User: The target is an XRE-family helix-turn-helix transcriptional regulator from Planctomycetota, possibly just one domain of it, and the binder is an antibody Fv.

Target: MKQVDVKAKFGQRLRDIRNQMGWSQEHLAAVVGLDRSYVGGVERGERNISIENICKLAEALEINPAVLFEQWGT

Starting Fv: VH: EVQLQQSGAELVRPGASVKLSCTASGFTDPWPQAHWVKQRPEQGLEWIGRIITLISKTEYDPSFQGKATITADTSSNTAYLELSSLTSEDTAVYYCTRGEEEEPNIFAYWGQGTSVTVSS VL: DIQMTQSPASLSASVGETVTITCRASGNIDGRLAWYQQKQGKSPQLLVYNANNLADGVPSRFSGSGSGTQYSLKINSLQPEDFGSYYCQHAGYETPFTFGGGTKLEVK

This is the structural model for those sequences.
């Protein structure tokens, strides 16, 4: 993890998925039940998101949690 | 310039399936969502469904569940609509659409339409 | 699911007149509404997005307005090329993205 910022990779993947859905950070936060500032921090790679919150995001987006970890190395 | 080019007209028998295609060209950004819209003769527009291309996630109007299957091939910039178990109710023109990257749910671009005629 | 009720279903008008088409959503869509024009035998074209933003190349005689559940498309000083069908559609966050029933605008 030293040379790869996994929080930044996760955050970018989440942002890309949210943007392709046409959702705002505020809308995603409302559906998942998190603060918009928290969602923004996760997308910017500023937060070490818990597995419970990852699963909540996946549920809100109606995707398998594994999808949030795809295409990081591309 | 930018274009959504759809496959040609289909004359098909009841009970068969058909697969329509829509190829994007001239766009500089990835195709964020592909949408399909149905228009029966002398009728209004019906939203069928969409695919979110980054994650291959599909969503359909409930009236098209089990009837329509939307897929995409991002390497060829092509979206597909498959219609199964065709009946006379499926006789229509089918449009593909896309939005801009910033507004993916707004249908800024439309294909020319593909006519499907279901007859015995 | 959001249902869109569009009125009138048909409308006759003369070149130079001003017309208004309305669209009512069954629930609040927060201005996430689009208007499309379809001329006979052609694909639909985007006119207005997000309730009041004109798409590129759309003449300023077109305008959209509304909020909540009530929306309107106004066409000032009709031109011959404006006759055809008009559809509203909600384009919010939740699918399905349903269309209104349409308005056929015919020359009087």
């Amino acid at each position: 993890m030293k040379q790869v910022d996994v929080k930044a990779k996760f955050g970018q993947r989440l942002r890309d998925i949210r943007n392709q859905m046409g959702w705002s950070q505020e809308h995603l936060a409302a559906v998942v039940g998190l603060d918009r500032s928290y969602v923004g921090g996760v997308e910017r790679g500023e937060r070490n998101i818990s597995i419970e919150n990852i699963c909540k995001l996946a549920e809100a987006l109606e995707i398998n949690p594994a999808v949030l970890f795809e295409q990081w190395g591309t | 310039e930018v274009q959504l080019q759809q496959s040609g007209a289909e004359l098909v028998r009841p009970g068969a399936s058909v697969k329509l295609s829509c190829t994007a060209s001239g766009f500089t950004d990835p195709w964020p969502q592909a949408h399909w819209v149905k228009q029966r003769p002398e009728q209004g527009l019906e939203w069928i469904g969409r695919i979110i291309t980054l994650i291959s996630k599909t969503e359909y109007d409930p009236s098209f569940q089990g009837k329509a299957t939307i897929t995409a091939d991002t390497s060829s910039n092509t979206a597909y609509l498959e219609l199964s178990s065709l009946t006379s109710e499926d006789t229509a023109v089918y449009y593909c659409t896309r939005g801009e990257e910033e507004e993916p749910n707004i249908f800024a671009y439309w294909g020319q339409g593909t006519s499907v005629t279901v007859s015995s | 699911d959001i249902q869109m009720t569009q009125s009138p279903a048909s409308l006759s008008a003369s070149v130079g007149e001003t017309v208004t088409i309305t669209c009512r959503a069954s629930g609040n869509i927060d201005g996430r509404l689009a208007w499309y024009q379809q001329k006979q035998g052609k694909s639909p074209q985007l006119l207005v997005y997000n309730a009041n933003n004109l798409a590129d190349g759309v003449p300023s005689r077109f305008s959209g307005s509304g909020s909540g559940t009530q929306y309107s498309l106004k066409i000032n000083s009709l031109q011959p090329e404006d006759f055809g069908s008009y559809y509203c559609q909600h384009a919010g966050y939740e699918t399905p993205f349903t269309f209104g029933g349409g308005t056929k605008l015919e020359v009087k």

Where do they meet?

Model: The heavy chain (HC) covers the target's helical stretch from Asp16 to Met21 and reaches Glu62 and Val67. The light chain (LC) meets the loop from Gly22 to Ser24 and nearby His27. Antibody residues carry HC or LC, numbered sequentially along each chain; all others are the target's. Structures and outcomes here are model predictions, so experiments might show something different.

User: How does the first round, HC Ile52→Val/Thr53→Leu in CDR-H2, compare with the start?

Model: It ranks higher and becomes the reference, the best design so far. HC Val52 still rests against Gln20 but gives up Met21, while HC Leu53 loses threonine's faint touch on Gln20. These contacts don't explain the gain, and neither edit can be credited alone.

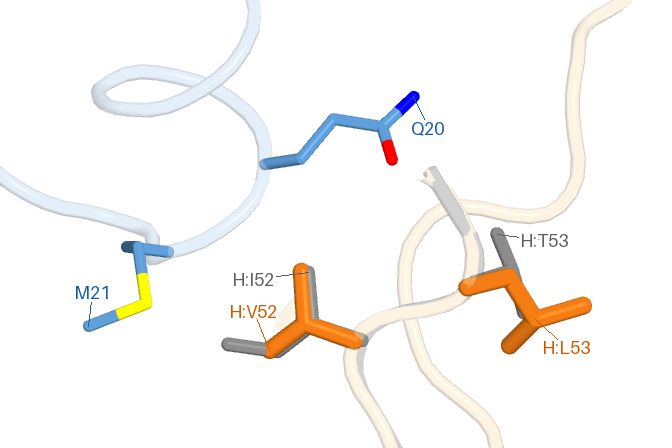
HC Ile52→Val/Thr53→Leu near Gln20 and Met21, with old side chains gray, new ones orange and target residues blue. Here and below, any dashes link polar atoms that lie close in one sampled model; the text goes by what most predictions agree on, which may be fewer bonds.

User: What about LC Tyr93→Glu in CDR-L3?

Model: Computed binding goes down sharply. Tyrosine lies against Gly22, Trp23, Ser24 and His27, hydrogen bonding to Trp23 through its backbone and also to Ser24. Glutamate keeps the Trp23 bond and bonds to Ser24's backbone, but stops packing against Gly22 and Ser24, suggesting the broad ring matters.

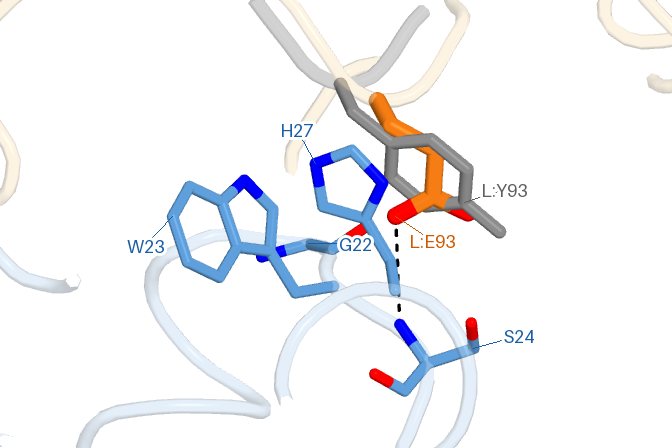
LC Tyr93→Glu with Gly22, Trp23, Ser24 and His27.

User: And HC Glu59→Asp in CDR-H2?

Model: It is predicted to be helpful and joins the reference. Either acid sits near the negative Glu62, but the shorter one may ease the repulsion. The gain comes despite HC Lys57 losing touch with Ile63.

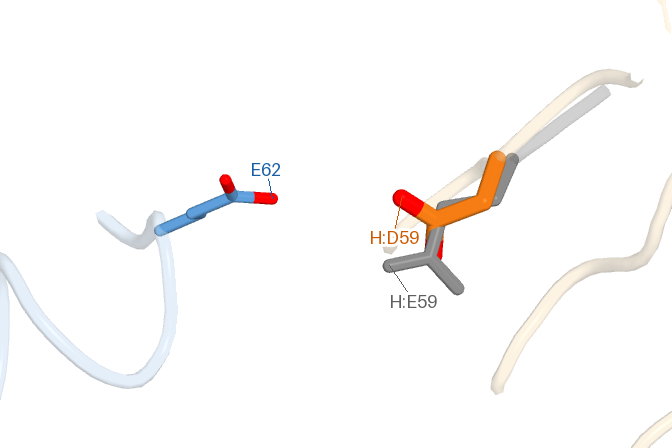
HC Glu59→Asp beside Glu62.

User: What does HC Ile55→Lys do in that loop?

Model: It ranks far lower. Isoleucine nestles against Ile17 and Val67, whereas the lysine variant cannot be placed reliably. A charge is probably unwelcome on this hydrophobic patch.

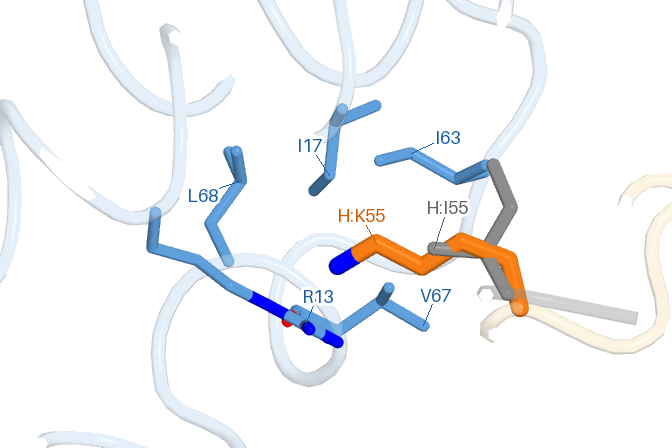
HC Ile55→Lys, overlaid on the earlier pose, with Arg13, Ile17, Ile63, Val67 and Leu68.

User: How about HC Asp59→Tyr?

Model: It ranks worse. Tyrosine removes the like charge and touches Met21, but HC Lys57 loses its own Met21 contact and trades its Glu62 salt bridge for a hydrogen bond to that residue's backbone. The ring may be crowding the lysine.

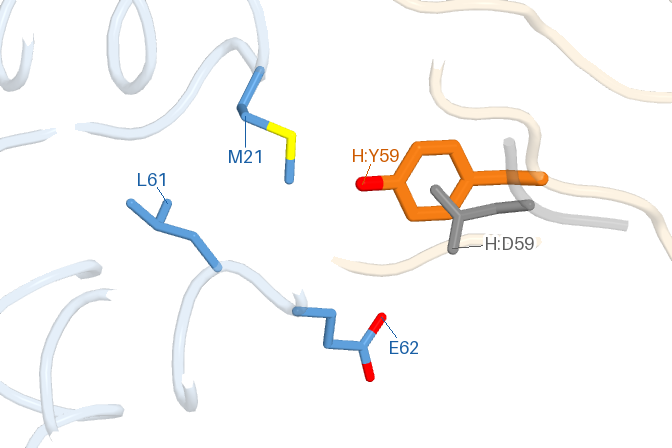
HC Asp59→Tyr with Met21, Leu61 and Glu62.

User: And HC Glu103→Arg in CDR-H3?

Model: This edit is predicted to boost binding, and the reference takes it on. Neither residue makes lasting contact with the target, so the cause is unclear. Reversing a charge in this acidic loop might alter its shape or longer-range electrostatics.

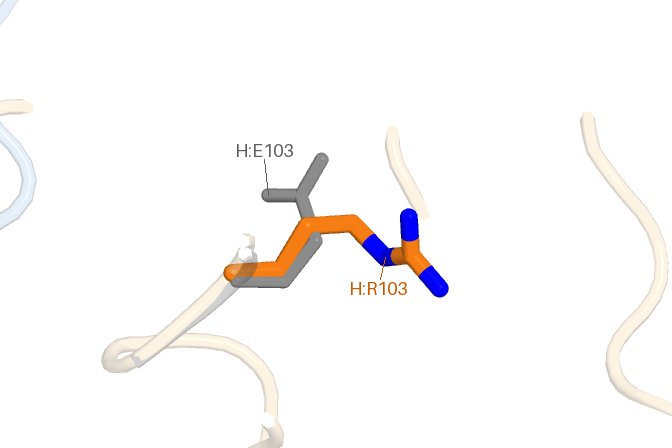
HC Glu103→Arg, with no target residue close enough to draw.

User: What happens with LC Tyr93→Leu?

Model: Computed binding goes down. Leucine keeps the backbone bond to Trp23 and leans on Trp23 and His27, but loses Gly22 and Ser24. Hydrophobicity alone apparently cannot replace tyrosine.

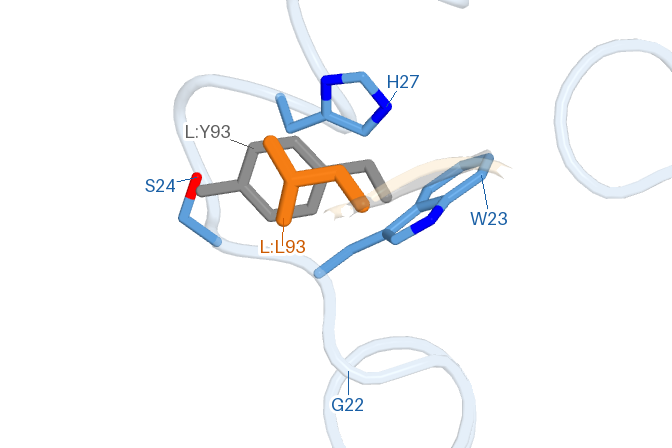
LC Tyr93→Leu with Gly22, Trp23, Ser24 and His27.

User: How does HC Asn105→Lys in CDR-H3 fare?

Model: It is predicted to be very harmful. Asparagine only grazes Met21 and Gly22. Lysine presses against Gly22 and bonds to its backbone, while LC Tyr93 loses Gly22, so the longer side chain may be competing for that spot.

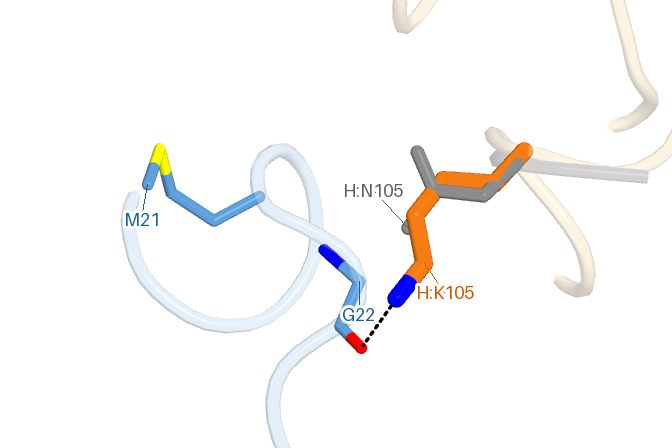
HC Asn105→Lys with Met21 and Gly22.

User: And its neighbor, HC Pro104→His?

Model: That ranks lower. Proline sits against Gly22; histidine instead touches Gln20 and bonds to Asn19's backbone, and LC Glu94 stops packing against His27. A compact, rigid ring probably fits better over a glycine, which has no side chain.

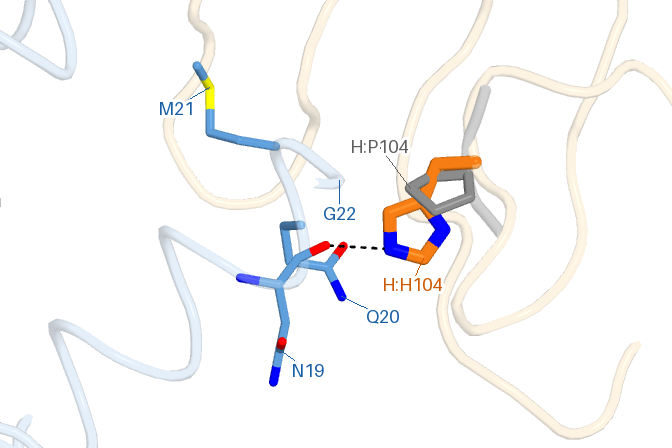
HC Pro104→His with Asn19, Gln20, Met21 and Gly22.

User: What about LC Tyr93→Ser?

Model: It is predicted to diminish binding. Serine retains the backbone bond to Trp23 but packs only against His27. Its hydroxyl, lacking tyrosine's reach, makes no bond to Ser24.

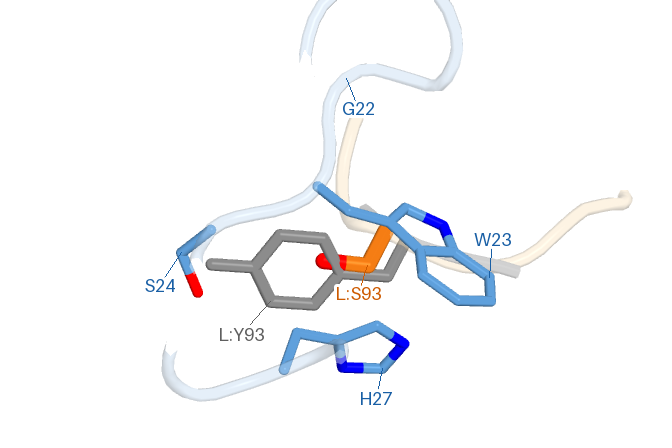
LC Tyr93→Ser with Gly22, Trp23, Ser24 and His27.

User: How does HC Leu54→Asp in CDR-H2 do?

Model: It ranks far worse. Leucine lies across Asp16, Ile17 and Gln20. Aspartate gains a salt bridge to Arg13 and hydrogen bonds to Gln20 and Gln71, but leaves Asp16 and Ile17, and LC Tyr93 loses Gly22. The polar bonds seemingly cannot repay the lost nonpolar cover.

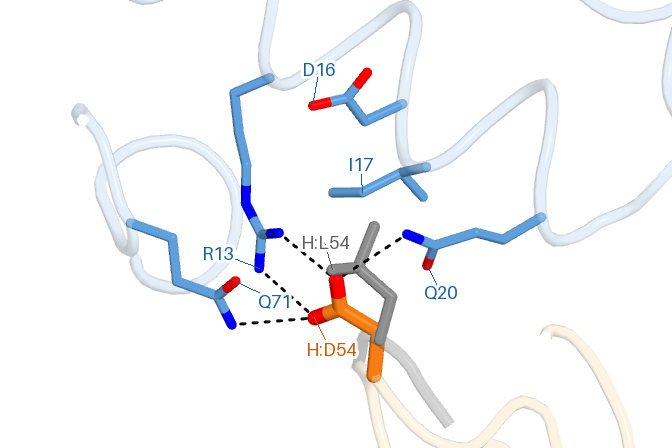
HC Leu54→Asp with Arg13, Asp16, Ile17, Gln20 and Gln71.

User: And HC Leu54→Glu?

Model: Computed binding goes down steeply. No dependable pose emerges to compare with leucine's contacts. Both acids may suffer from bringing a negative charge near Asp16 and hydrophobic Ile17.

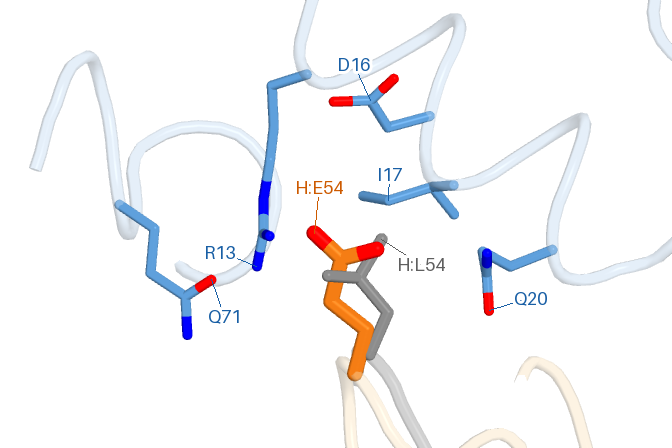
HC Leu54→Glu, overlaid on the earlier pose, with Arg13, Asp16, Ile17, Gln20 and Gln71.

User: What does HC Pro104→Leu do?

Model: It is predicted to be harmful. Like histidine, leucine trades Gly22 for Gln20, which suggests that proline's shape matters more than its nonpolar character.

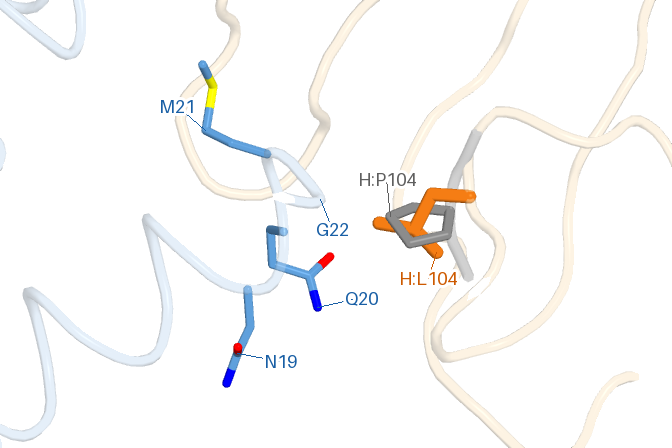
HC Pro104→Leu with Asn19, Gln20, Met21 and Gly22.

User: How about LC Tyr93→Arg/Glu94→Met?

Model: The pair ranks much lower. Arginine holds Trp23 and His27 but loses Gly22 and Ser24. Glutamate packs against His27 and hydrogen bonds to it, whereas methionine merely brushes His27 and Trp23. Either edit, or both, could be responsible.

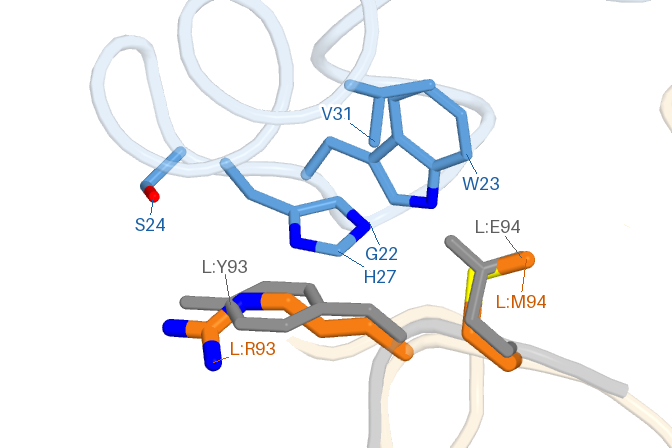
LC Tyr93→Arg/Glu94→Met with Gly22, Trp23, Ser24, His27 and Val31.

User: And HC Val52→Ala?

Model: It is predicted to diminish binding greatly. Alanine still touches Gln20, and HC Leu53 and HC Leu54 gain backbone bonds to it. However, HC Gln33 loses its bond to Met21's backbone and LC Glu94 its packing on His27. Valine's bulk may help keep the surrounding loops in position.

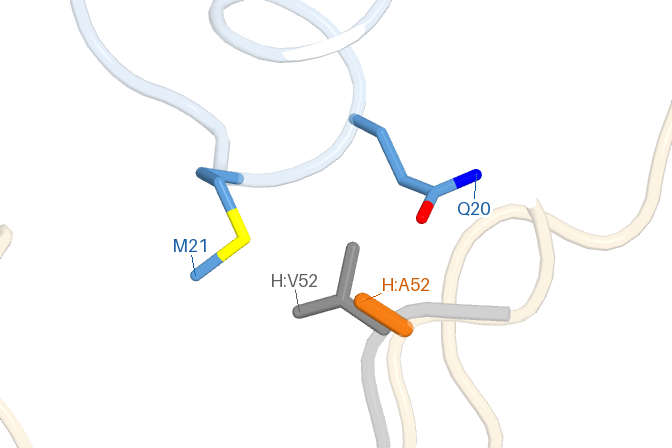
HC Val52→Ala with Gln20 and Met21.

User: What about HC Lys57→Arg in CDR-H2?

Model: It is predicted to be harmless, ranking about the same, so the reference keeps lysine. Arginine preserves the packing against Met21 and Glu62 and the Glu62 salt bridge. Its added bond to Leu61's backbone brings no clear benefit, so a long, positive side chain seems sufficient.

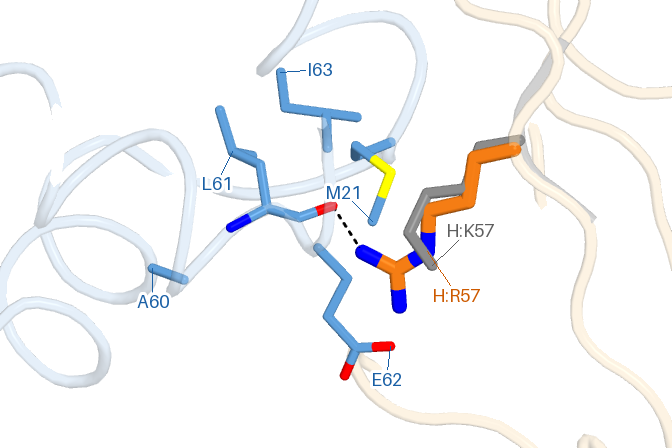
HC Lys57→Arg with Met21, Ala60, Leu61, Glu62 and Ile63.

User: How does LC Tyr93→Asn fare?

Model: It ranks worse. Asparagine keeps Trp23 and His27 and bonds to Ser24's backbone, but no longer packs against Gly22 or Ser24. LC Arg32 gains a bond to Gly22's backbone, which apparently does not make up for the ring.

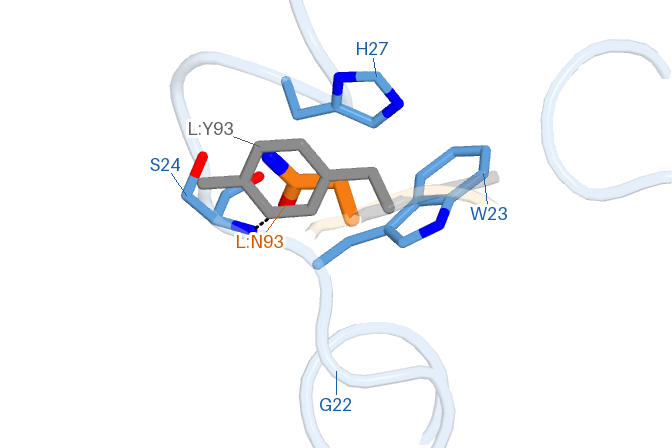
LC Tyr93→Asn with Gly22, Trp23, Ser24 and His27.

User: And HC Pro30→Gln/Pro104→Ser?

Model: Computed binding goes down. In CDR-H1, glutamine grazes Gln20 where proline had no stable contact. Serine replaces packing on Gly22 with bonds to the backbones of Gln20 and Gly22, and LC Glu94 stops packing against His27. Losing prolines may loosen the loops, though the edits' effects cannot be separated.

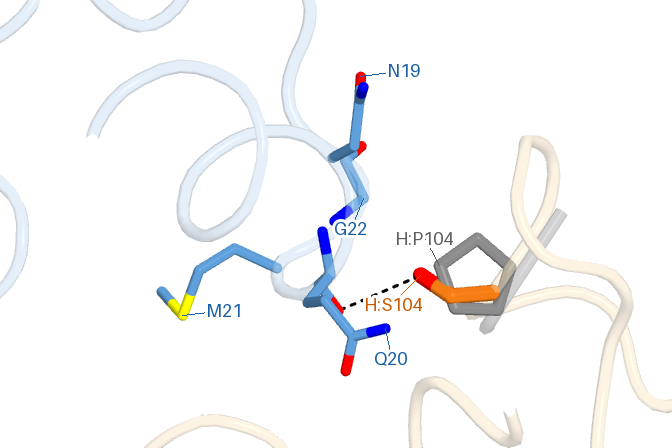
HC Pro104→Ser with Asn19, Gln20, Met21 and Gly22.

User: Which design is best overall?

Model: The one carrying HC Ile52→Val/Thr53→Leu/Glu59→Asp/Glu103→Arg. It ranks far higher than the start, and its interface is predicted with confidence.

Final Fv: VH: EVQLQQSGAELVRPGASVKLSCTASGFTDPWPQAHWVKQRPEQGLEWIGRIVLLISKTDYDPSFQGKATITADTSSNTAYLELSSLTSEDTAVYYCTRGEEERPNIFAYWGQGTSVTVSS VL: DIQMTQSPASLSASVGETVTITCRASGNIDGRLAWYQQKQGKSPQLLVYNANNLADGVPSRFSGSGSGTQYSLKINSLQPEDFGSYYCQHAGYETPFTFGGGTKLEVK

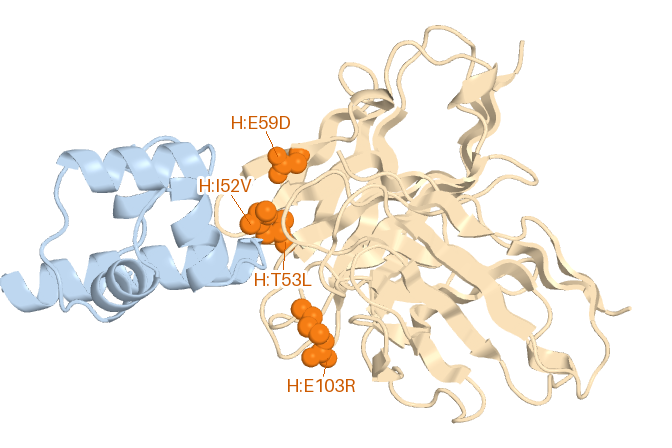
The final complex, target pale blue and binder pale orange, with side chains that differ from the start as orange spheres.

User: So what does this target want from a binder?

Model: The predictions favor nonpolar cover on the helices, with HC Leu54 over Asp16, Ile17 and Gln20, HC Ile55 on Ile17 and Val67, and HC Val52 against Gln20. HC Gln33 adds bonds to the backbones of Gln20 and Met21. Near Glu62, they favor lysine or arginine at HC 57 and the short aspartate at HC 59.

Along the target's loop, they favor LC Tyr93's broad ring and compact HC Pro104 on Gly22, with LC Glu94 bonding to His27. Just off the interface, arginine beats glutamate at HC 103.

They disfavor acids at HC 54, lysine at HC 55 or HC 105, alanine at HC 52, tyrosine at HC 59, and the replacements tried for LC Tyr93 and HC Pro104. New hydrogen bonds are not expected to help when they cost existing packing.